User: A proline in a helix stands out at this site, with acidic loop residues nearby. The target is a bacterial phosphatidylinositol kinase, possibly just one domain of it, and the binder is a nanobody.
Target sequence: MRSARILNHGQVAGLLEELLDGTFRFSYDPMYLASDKPPISLTLPKSEGPFVAPTLFPYFFGLLSEGSARELQVQTLNIDEDDTFGLLVATGEDTVGSVSIERLT
Starting nanobody: QVQLVESGGGLVQAGGSLRLSCAASGSIASNYVMGWYRQAPGKERELVAAITSKGSASYADSVKGRFTISRDNAKNTVYLQMNSLKPEDTAVYYCNFRALYGPPRDADDYDYWGKGTPVTVSS

Predicted structure:
Amino acid sequence: MRSARILNHGQVAGLLEELLDGTFRFSYDPMYLASDKPPISLTLPKSEGPFVAPTLFPYFFGLLSEGSARELQVQTLNIDEDDTFGLLVATGEDTVGSVSIERLT
Amino acid sequence: QVQLVESGGGLVQAGGSLRLSCAASGSIASNYVMGWYRQAPGKERELVAAITSKGSASYADSVKGRFTISRDNAKNTVYLQMNSLKPEDTAVYYCNFRALYGPPRDADDYDYWGKGTPVTVSS
Repeated sequence: MRSARILNHGQVAGLLEELLDGTFRFSYDPMYLASDKPPISLTLPKSEGPFVAPTLFPYFFGLLSEGSARELQVQTLNIDEDDTFGLLVATGEDTVGSVSIERLT
Repeated sequence: QVQLVESGGGLVQAGGSLRLSCAASGSIASNYVMGWYRQAPGKERELVAAITSKGSASYADSVKGRFTISRDNAKNTVYLQMNSLKPEDTAVYYCNFRALYGPPRDADDYDYWGKGTPVTVSS
């Protein structure tokens, strides 16, 4: 099981988990839910969740590098191309937009 | 429509403890979050702790390890146990209720607020 903290504009928004069976789970932080901040994605509305999916949620998948940049990450960081959680954490260190990813486990 | 009744505020010496209560009544949604905000004189209101209807809780960094939010499922009541109080914790504490599902109406239908309970921490 691997997990990462999701931040939006520097504030903790939620927790993304990759379970042992390879499914993904996302839960908003209670403080984020109580705030006036918008959901991180229209496909992940503010609710107590958890949201569960068999593969990485589309919003997060869209943050991954593509093409030659992804191939470079795979080669230089020794991350399996199918390891979308690993790629997300690697990409999240070079934050694009308002969301950043902090690996916890 | 949700009504919130806060209690438990008062005067306490630094290092002491207080327990705030917030009872929610009325049309309680099955999915919600309740939070404790505080507002010191001349400062903006800040969220210090929140708990969901399933019992998941989180805290502002300024109160972690000292404050505990909890929920009594049977009574739709949340508590804020405040330990190791500091003069900086002096504020009016407000309970907030926010429904997490359902179609939006207007802002008054999303959020409900208590009247506040003052907390004074003397040095």
What holds the two together at the outset?

Reply: Everything here about structure and binding is computational inference, not observation. In the starting model, the nanobody's Ala50, Thr52 and Ser58, all in CDR2, pack on the target's Pro30. Ser58 also hydrogen-bonds to the target's Asp29 and the backbone of its Met31. Val33 in CDR1 and Leu100 in CDR3 cover the target's Leu33, while Lys54 in CDR2 meets its Glu48 and Gly49. Arg98 in CDR3 forms a salt bridge with the target's Asp36. This design is the first baseline.

User: Trial 1 takes two CDR2 replacements, S56G and A57L. Is the variant predicted to bind more or less avidly than the baseline?

Reply: Less avidly, by prediction, so the baseline stays. Ser56 and Ala57 only graze the target's Pro30, and the variant has no reliably modelled pose. Contacts this slight don't explain the loss.

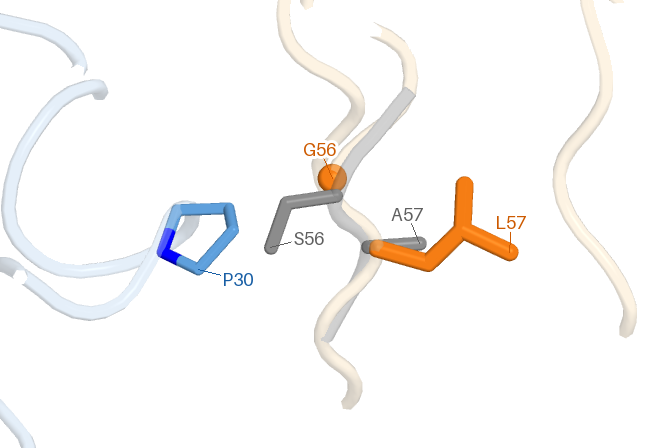
S56G and A57L near the target's Pro30, with old side chains gray, new ones orange and target residues blue. The close-ups each come from a single predicted structure, whose polar contacts are dashed; only those that persist from model to model count as bonds in the text.

User: Trial 2 stays in CDR2 with T52S and S58L. What do they do to the predicted strength of the complex?

Reply: They weaken it greatly in the prediction, and the baseline is kept. Thr52 packs on the target's Pro30 and Glu48; Ser58 hydrogen-bonds to Asp29 and the backbone of Met31. The new pose is uncertain, but leucine's side chain cannot hydrogen-bond, which probably hurts beside Asp29.

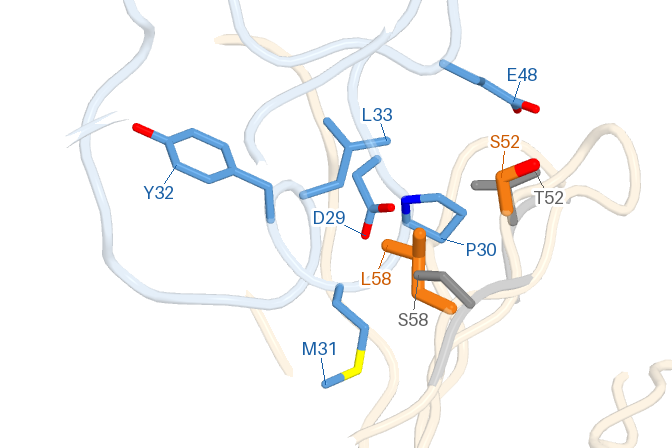
S58L and T52S laid onto the earlier design's pose, near the target's Asp29, Pro30, Met31 and Glu48.

User: Trial 3 pairs K54V in CDR2 with R98S in CDR3. Is that something I'd regret ordering, binding-wise?

Reply: Probably; predicted binding gets far worse, and the baseline stands. Lys54 packs on the target's Glu48 and hydrogen-bonds to the backbone of Gly49. Arg98 bridges to Asp36 and hydrogen-bonds to the backbone of Ala34. No dependable pose shows what replaces this, but losing two positive charges beside acidic residues is a likely cause.

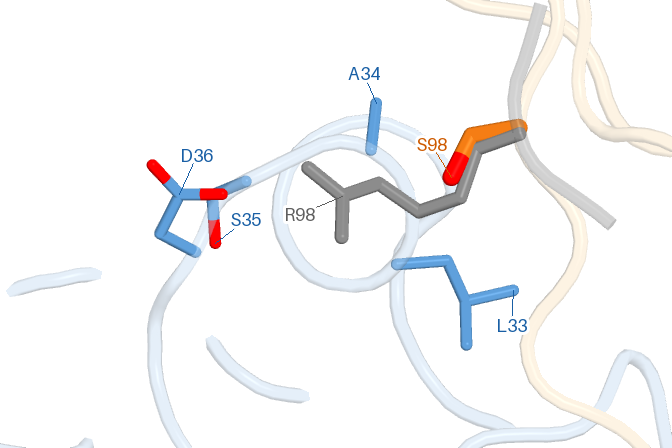
R98S laid onto the earlier design's pose, near the target's Leu33, Ala34, Ser35 and Asp36.

User: Trial 4 moves to CDR1 with Y32R and V33W. More avid or less, by prediction?

Reply: Far less avid, as modelled, and the baseline is unchanged. Tyr32 lies at the edge of the target's Glu48, while Val33 packs on its Leu33 and Ala34. The variant's placement can't be trusted. Tryptophan is much larger than valine, so crowding at 33 is a plausible reason.

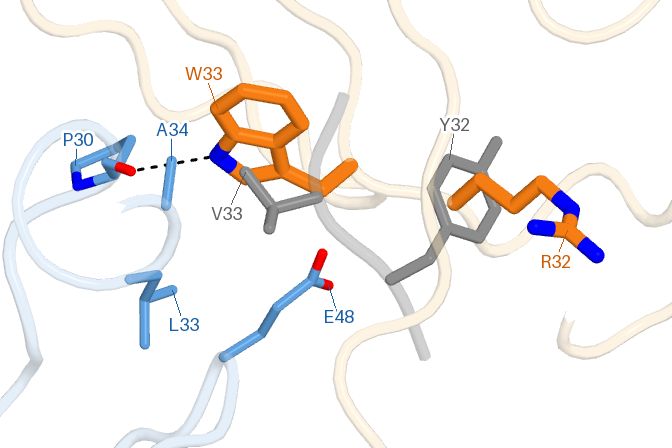
V33W and Y32R near the target's Pro30, Leu33, Ala34 and Glu48.

User: Trial 5 combines A50V in CDR2 with Y101E in CDR3. What happens to the predicted strength?

Reply: It drops sharply, so the baseline remains. Ala50 packs on the target's Pro30 and Met31, whereas Tyr101 has no lasting contact. The new arrangement is unresolved; valine's extra bulk at 50 may be part of the trouble, though Y101E isn't ruled out.

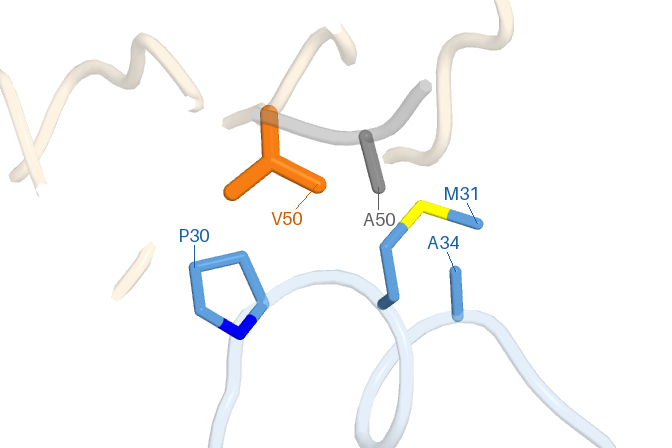
A50V near the target's Pro30, Met31 and Ala34.

User: Trial 6 is N31D in CDR1 with S56T in CDR2. Would I regret ordering it, binding-wise?

Reply: Probably; binding is predicted to get worse, and the baseline holds. Asn31 skims the target's Glu48 and Ser56 skims its Pro30. The model offers no firm pose, but an aspartate near Glu48 would bring like charges together, a possible cause.

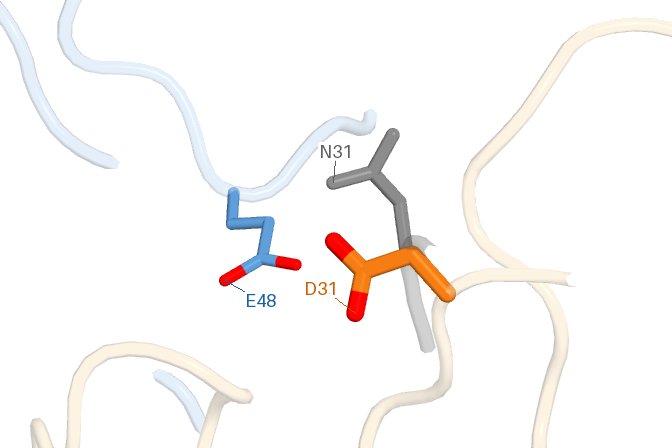
N31D laid onto the earlier design's pose, near the target's Glu48.

User: Trial 7 joins Y59G in CDR2 with R98P in CDR3. Is it predicted to bind more or less avidly?

Reply: More avidly, by prediction, and it becomes the baseline. Residue 59 touches the target's Met31 only lightly before and after. Pro98 still packs on Ala34 but gives up Arg98's salt bridge with Asp36 and its backbone hydrogen bond. Lys54 also loses contacts with Glu48. The listed contacts don't explain the gain, and neither replacement can be credited alone.

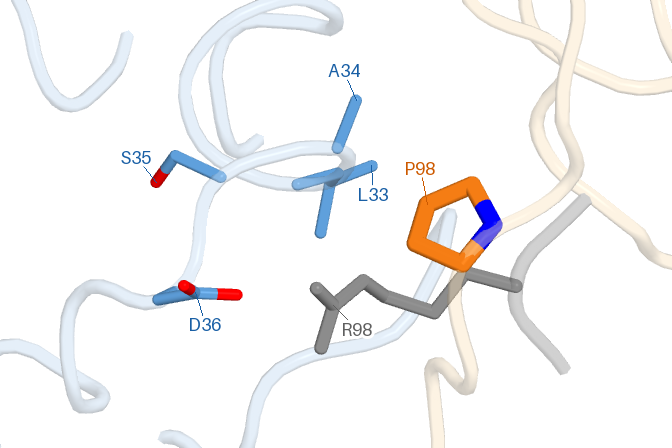
R98P near the target's Leu33, Ala34, Ser35 and Asp36.

User: Trial 8 puts isoleucine in two places, S58I in CDR2 and L100I in CDR3. What does that do to the predicted complex?

Reply: It weakens it greatly, and the baseline stays. Ser58 hydrogen-bonds to the target's Asp29 and the backbone of Met31; Leu100 packs on Leu33. The resulting pose is unclear. Isoleucine at 58 cannot make those side-chain hydrogen bonds, a likely contributor.

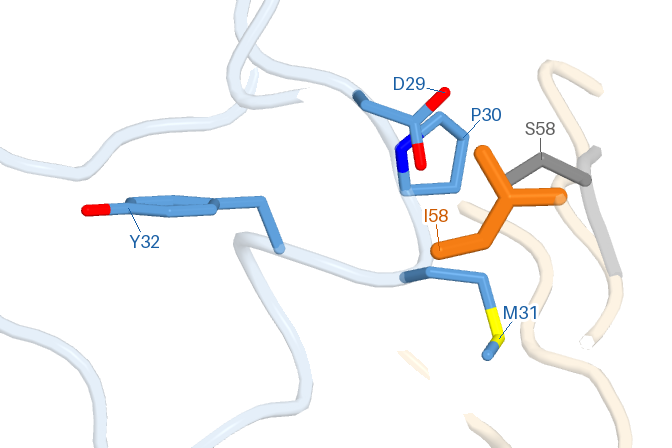
S58I laid onto the earlier design's pose, near the target's Asp29, Pro30 and Met31.

User: Trial 9 makes V33H in CDR1 and K54R in CDR2. Is this one to regret, binding-wise?

Reply: Probably; binding is predicted to get worse, so the baseline is kept. Arg54 gains a salt bridge with the target's Glu48, and His33 hydrogen-bonds to that same residue. But His33 gives up valine's packing on Leu33 and Ala34. Leu100 also leaves Leu33, though Tyr101 moves onto it. Lost greasy contact at 33 may outweigh the polar gains.

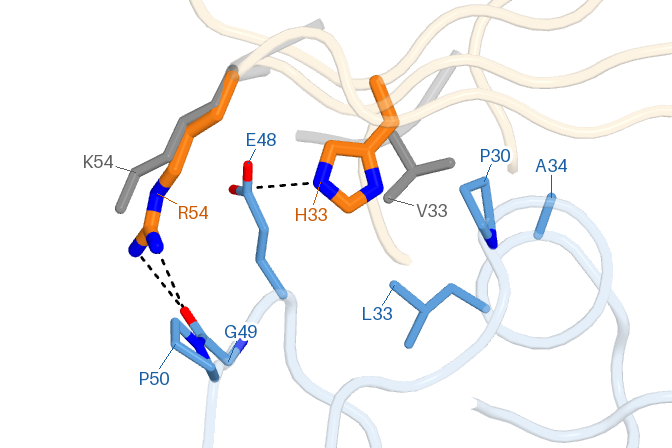
V33H and K54R near the target's Leu33, Ala34, Glu48 and Gly49.

User: Trial 10 tries Y32K in CDR1 and G59S in CDR2. More avid or less, in the prediction?

Reply: Far less avid, and the baseline stands. Tyr32 has marginal contact with the target's Glu48, as Gly59 does with Met31. Lysine might be expected to suit Glu48, so these contacts don't explain the fall, and the variant's pose is too uncertain to help.

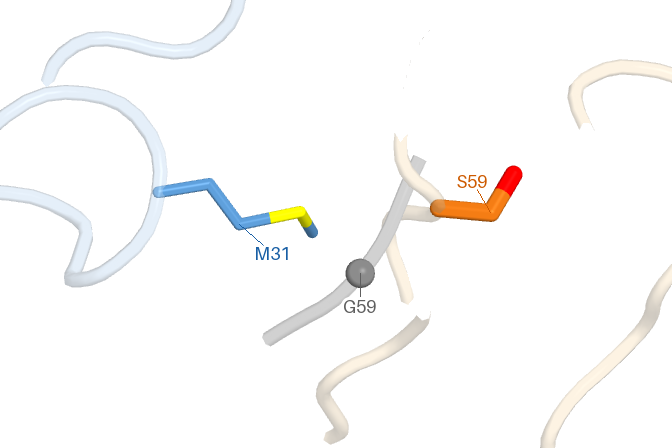
G59S near the target's Met31.

User: Trial 11 changes CDR3 twice, P98R and Y101G. What is the effect on predicted strength?

Reply: The complex is strengthened, and this is the new baseline. Arg98 returns, restoring the salt bridge with the target's Asp36 and hydrogen-bonding to the backbone of Ala34 and Ser35, despite sitting near Lys46. Gly101 gives up Tyr101's packing on Ser47. Lys54 regains its contacts with Glu48 and Gly49. Opposite charges meeting at Asp36 probably help, but Y101G may share the credit.

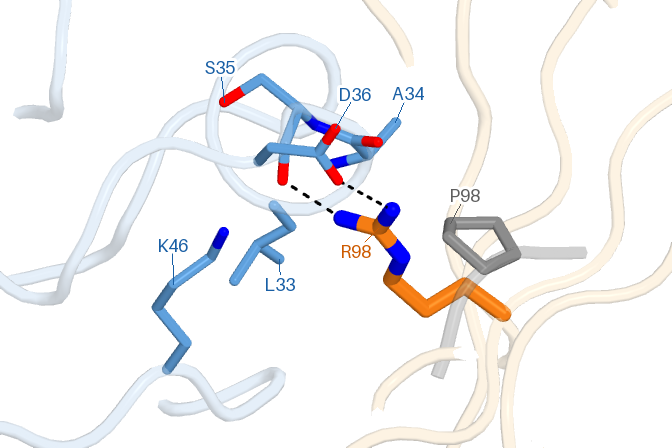
P98R near the target's Ala34, Ser35, Asp36 and Lys46.

User: Trial 12 has S56E in CDR2 and P104I in CDR3. Would I regret ordering it, binding-wise?

Reply: Not really; predicted binding is about the same, and the baseline is retained. Residue 56 brushes the target's Pro30 either way, and residue 104 has no steady contact before or after. Such peripheral positions would be expected to matter little here.

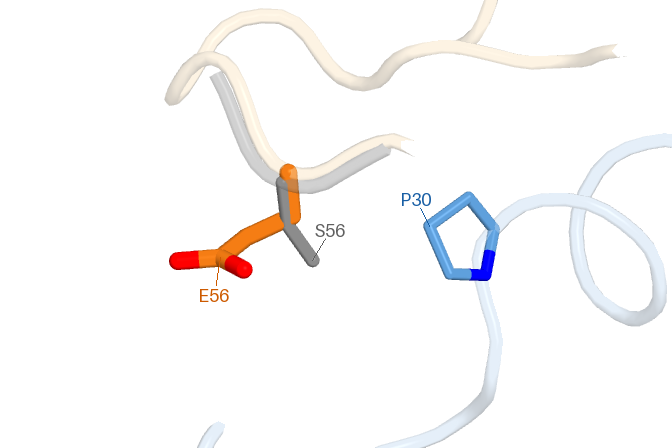
S56E near the target's Pro30.

User: Trial 13 makes three replacements: T52L in CDR2, with A99V and G102A in CDR3. Does the model predict more or less avid binding?

Reply: More avid, and the variant takes over as the baseline. Thr52 packs on the target's Pro30 and Glu48 and hydrogen-bonds to Glu48. Leu52 drops that hydrogen bond but keeps the packing and reaches Leu33. Residues 99 and 102 touch nothing steadily. Asn31 gains a hydrogen bond to the backbone of Glu48, and Gly101 pairs with Lys46, backbone to backbone. Greater hydrophobic contact from leucine is a reasonable explanation, though the three replacements aren't separated.

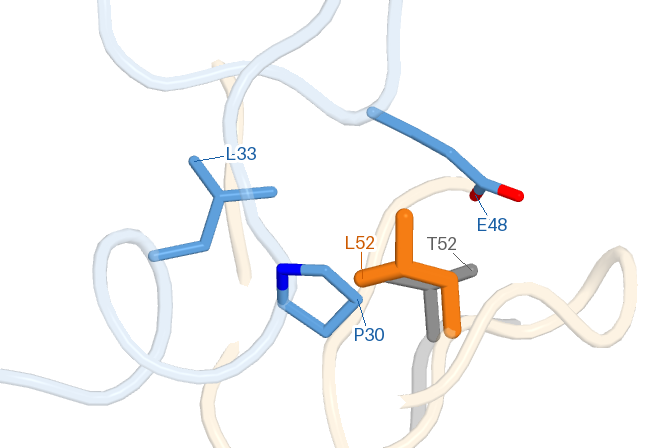
T52L near the target's Pro30, Leu33 and Glu48.

User: Trial 14 brings V33L in CDR1 and S56K in CDR2. How does the predicted strength respond?

Reply: It falls steeply, and the baseline remains. Yet the binder's Leu33 still packs on the target's Leu33 and Ala34, and Lys56 packs on Pro30 and hydrogen-bonds to the backbone of Tyr28. The contacts look as good or better, so they don't explain the result.

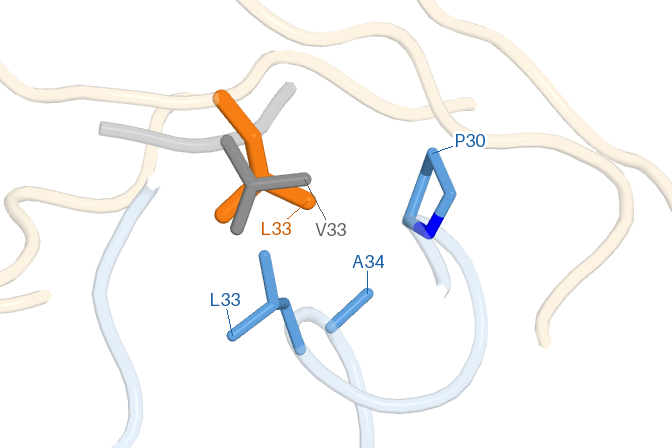
V33L near the target's Pro30, Leu33 and Ala34.

User: Trial 15 alters CDR2 three times: A50W, S53N and S58N. Is that a regrettable order, binding-wise?

Reply: Probably; predicted binding becomes far worse, so the baseline stays. Ala50 packs on the target's Pro30 and Met31, Ser53 hydrogen-bonds to Glu48, and Ser58 to Asp29 and the backbone of Met31. No settled pose emerges. Tryptophan's bulk in place of alanine is a likely problem, but the others can't be cleared.

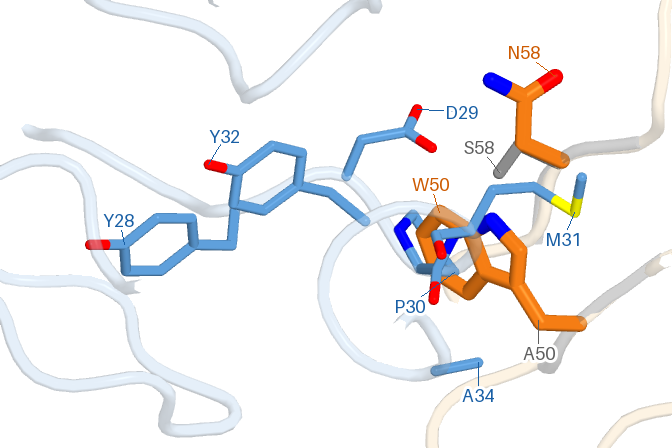
A50W and S58N laid onto the earlier design's pose, near the target's Asp29, Pro30, Met31 and Ala34.

User: Trial 16 uses N31S in CDR1 and A57D in CDR2. More avid, less, or equal, by prediction?

Reply: About equally avid, and the baseline is kept. Asn31 hydrogen-bonds to the target's Ser47 and the backbone of Glu48; Ser31 bonds to Glu48 instead. Residue 57 stays at the fringe of Pro30. Gly101 loses its backbone pairing with Lys46, while Ser58 regains packing on Pro30. Serine's ability to keep a polar contact may explain the tolerance at 31.

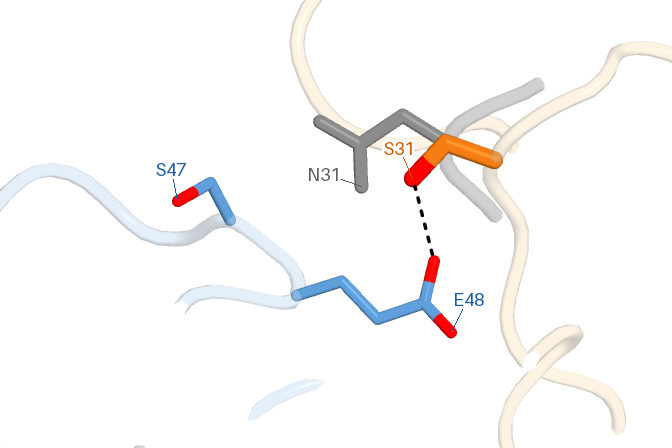
N31S near the target's Ser47 and Glu48.

User: Trial 17 introduces two large aromatics, I51Y in CDR2 and G101W in CDR3. What do they do to the predicted complex?

Reply: They weaken it greatly, and the baseline is unchanged. Ile51 merely grazes the target's Pro30, while Gly101 pairs with Lys46, backbone to backbone. The variant has no convincing pose, but the added bulk is a plausible cause at either position.

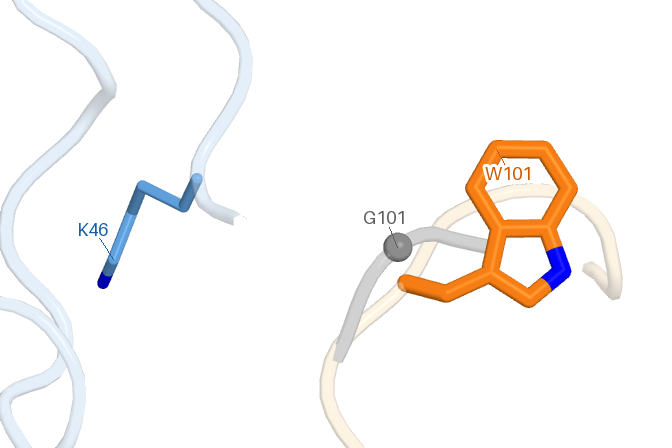
G101W near the target's Lys46.

User: Which design leads overall?

Reply: The variant from trial 13, predicted to be far better than the start, with a moderately confident interface. It carries T52L, Y59G, A99V, Y101G and G102A; Arg98 is back as it began.
Final design: QVQLVESGGGLVQAGGSLRLSCAASGSIASNYVMGWYRQAPGKERELVAAILSKGSASGADSVKGRFTISRDNAKNTVYLQMNSLKPEDTAVYYCNFRVLGAPPRDADDYDYWGKGTPVTVSS

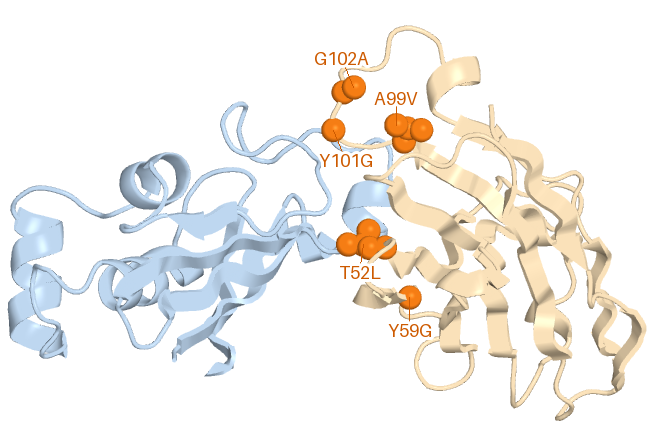
The whole final complex, with the target pale blue, the binder pale orange and side chains that differ from the start as orange spheres.

User: So what does this target want from a binder?

Reply: The predictions favor a snug, mostly hydrophobic center with polar and charged contacts around it. Against the target's Pro30 and Met31, they favor small Ala50; valine and tryptophan both came in failing combinations. Leu52 suits Pro30 and Leu33, although it arrived with two other replacements. Val33 is best left alone: tryptophan, histidine and leucine all accompanied losses, even when packing survived. Leu100 also covers Leu33, and its one replacement came in a losing pair.

Around that center, keep Ser58 for Asp29 and the Met31 backbone; leucine, isoleucine and asparagine each came with a large predicted loss. At 31, a neutral polar residue fits near Glu48, while aspartate looks risky. Lys54 also serves Glu48, and arginine there brought no overall gain in its pair. Arg98 suits Asp36, though proline appeared in one improved design, so the salt bridge isn't strictly essential.

Glycine looks favorable at 59 and 101, with the caveat that both came in pairs. Avoid bulk at 50 and 101, greasy side chains at 58, and extra negative charge at 31. Treat 56 with care: glutamate was tolerated, but the lysine pair fell sharply for reasons the contacts don't show.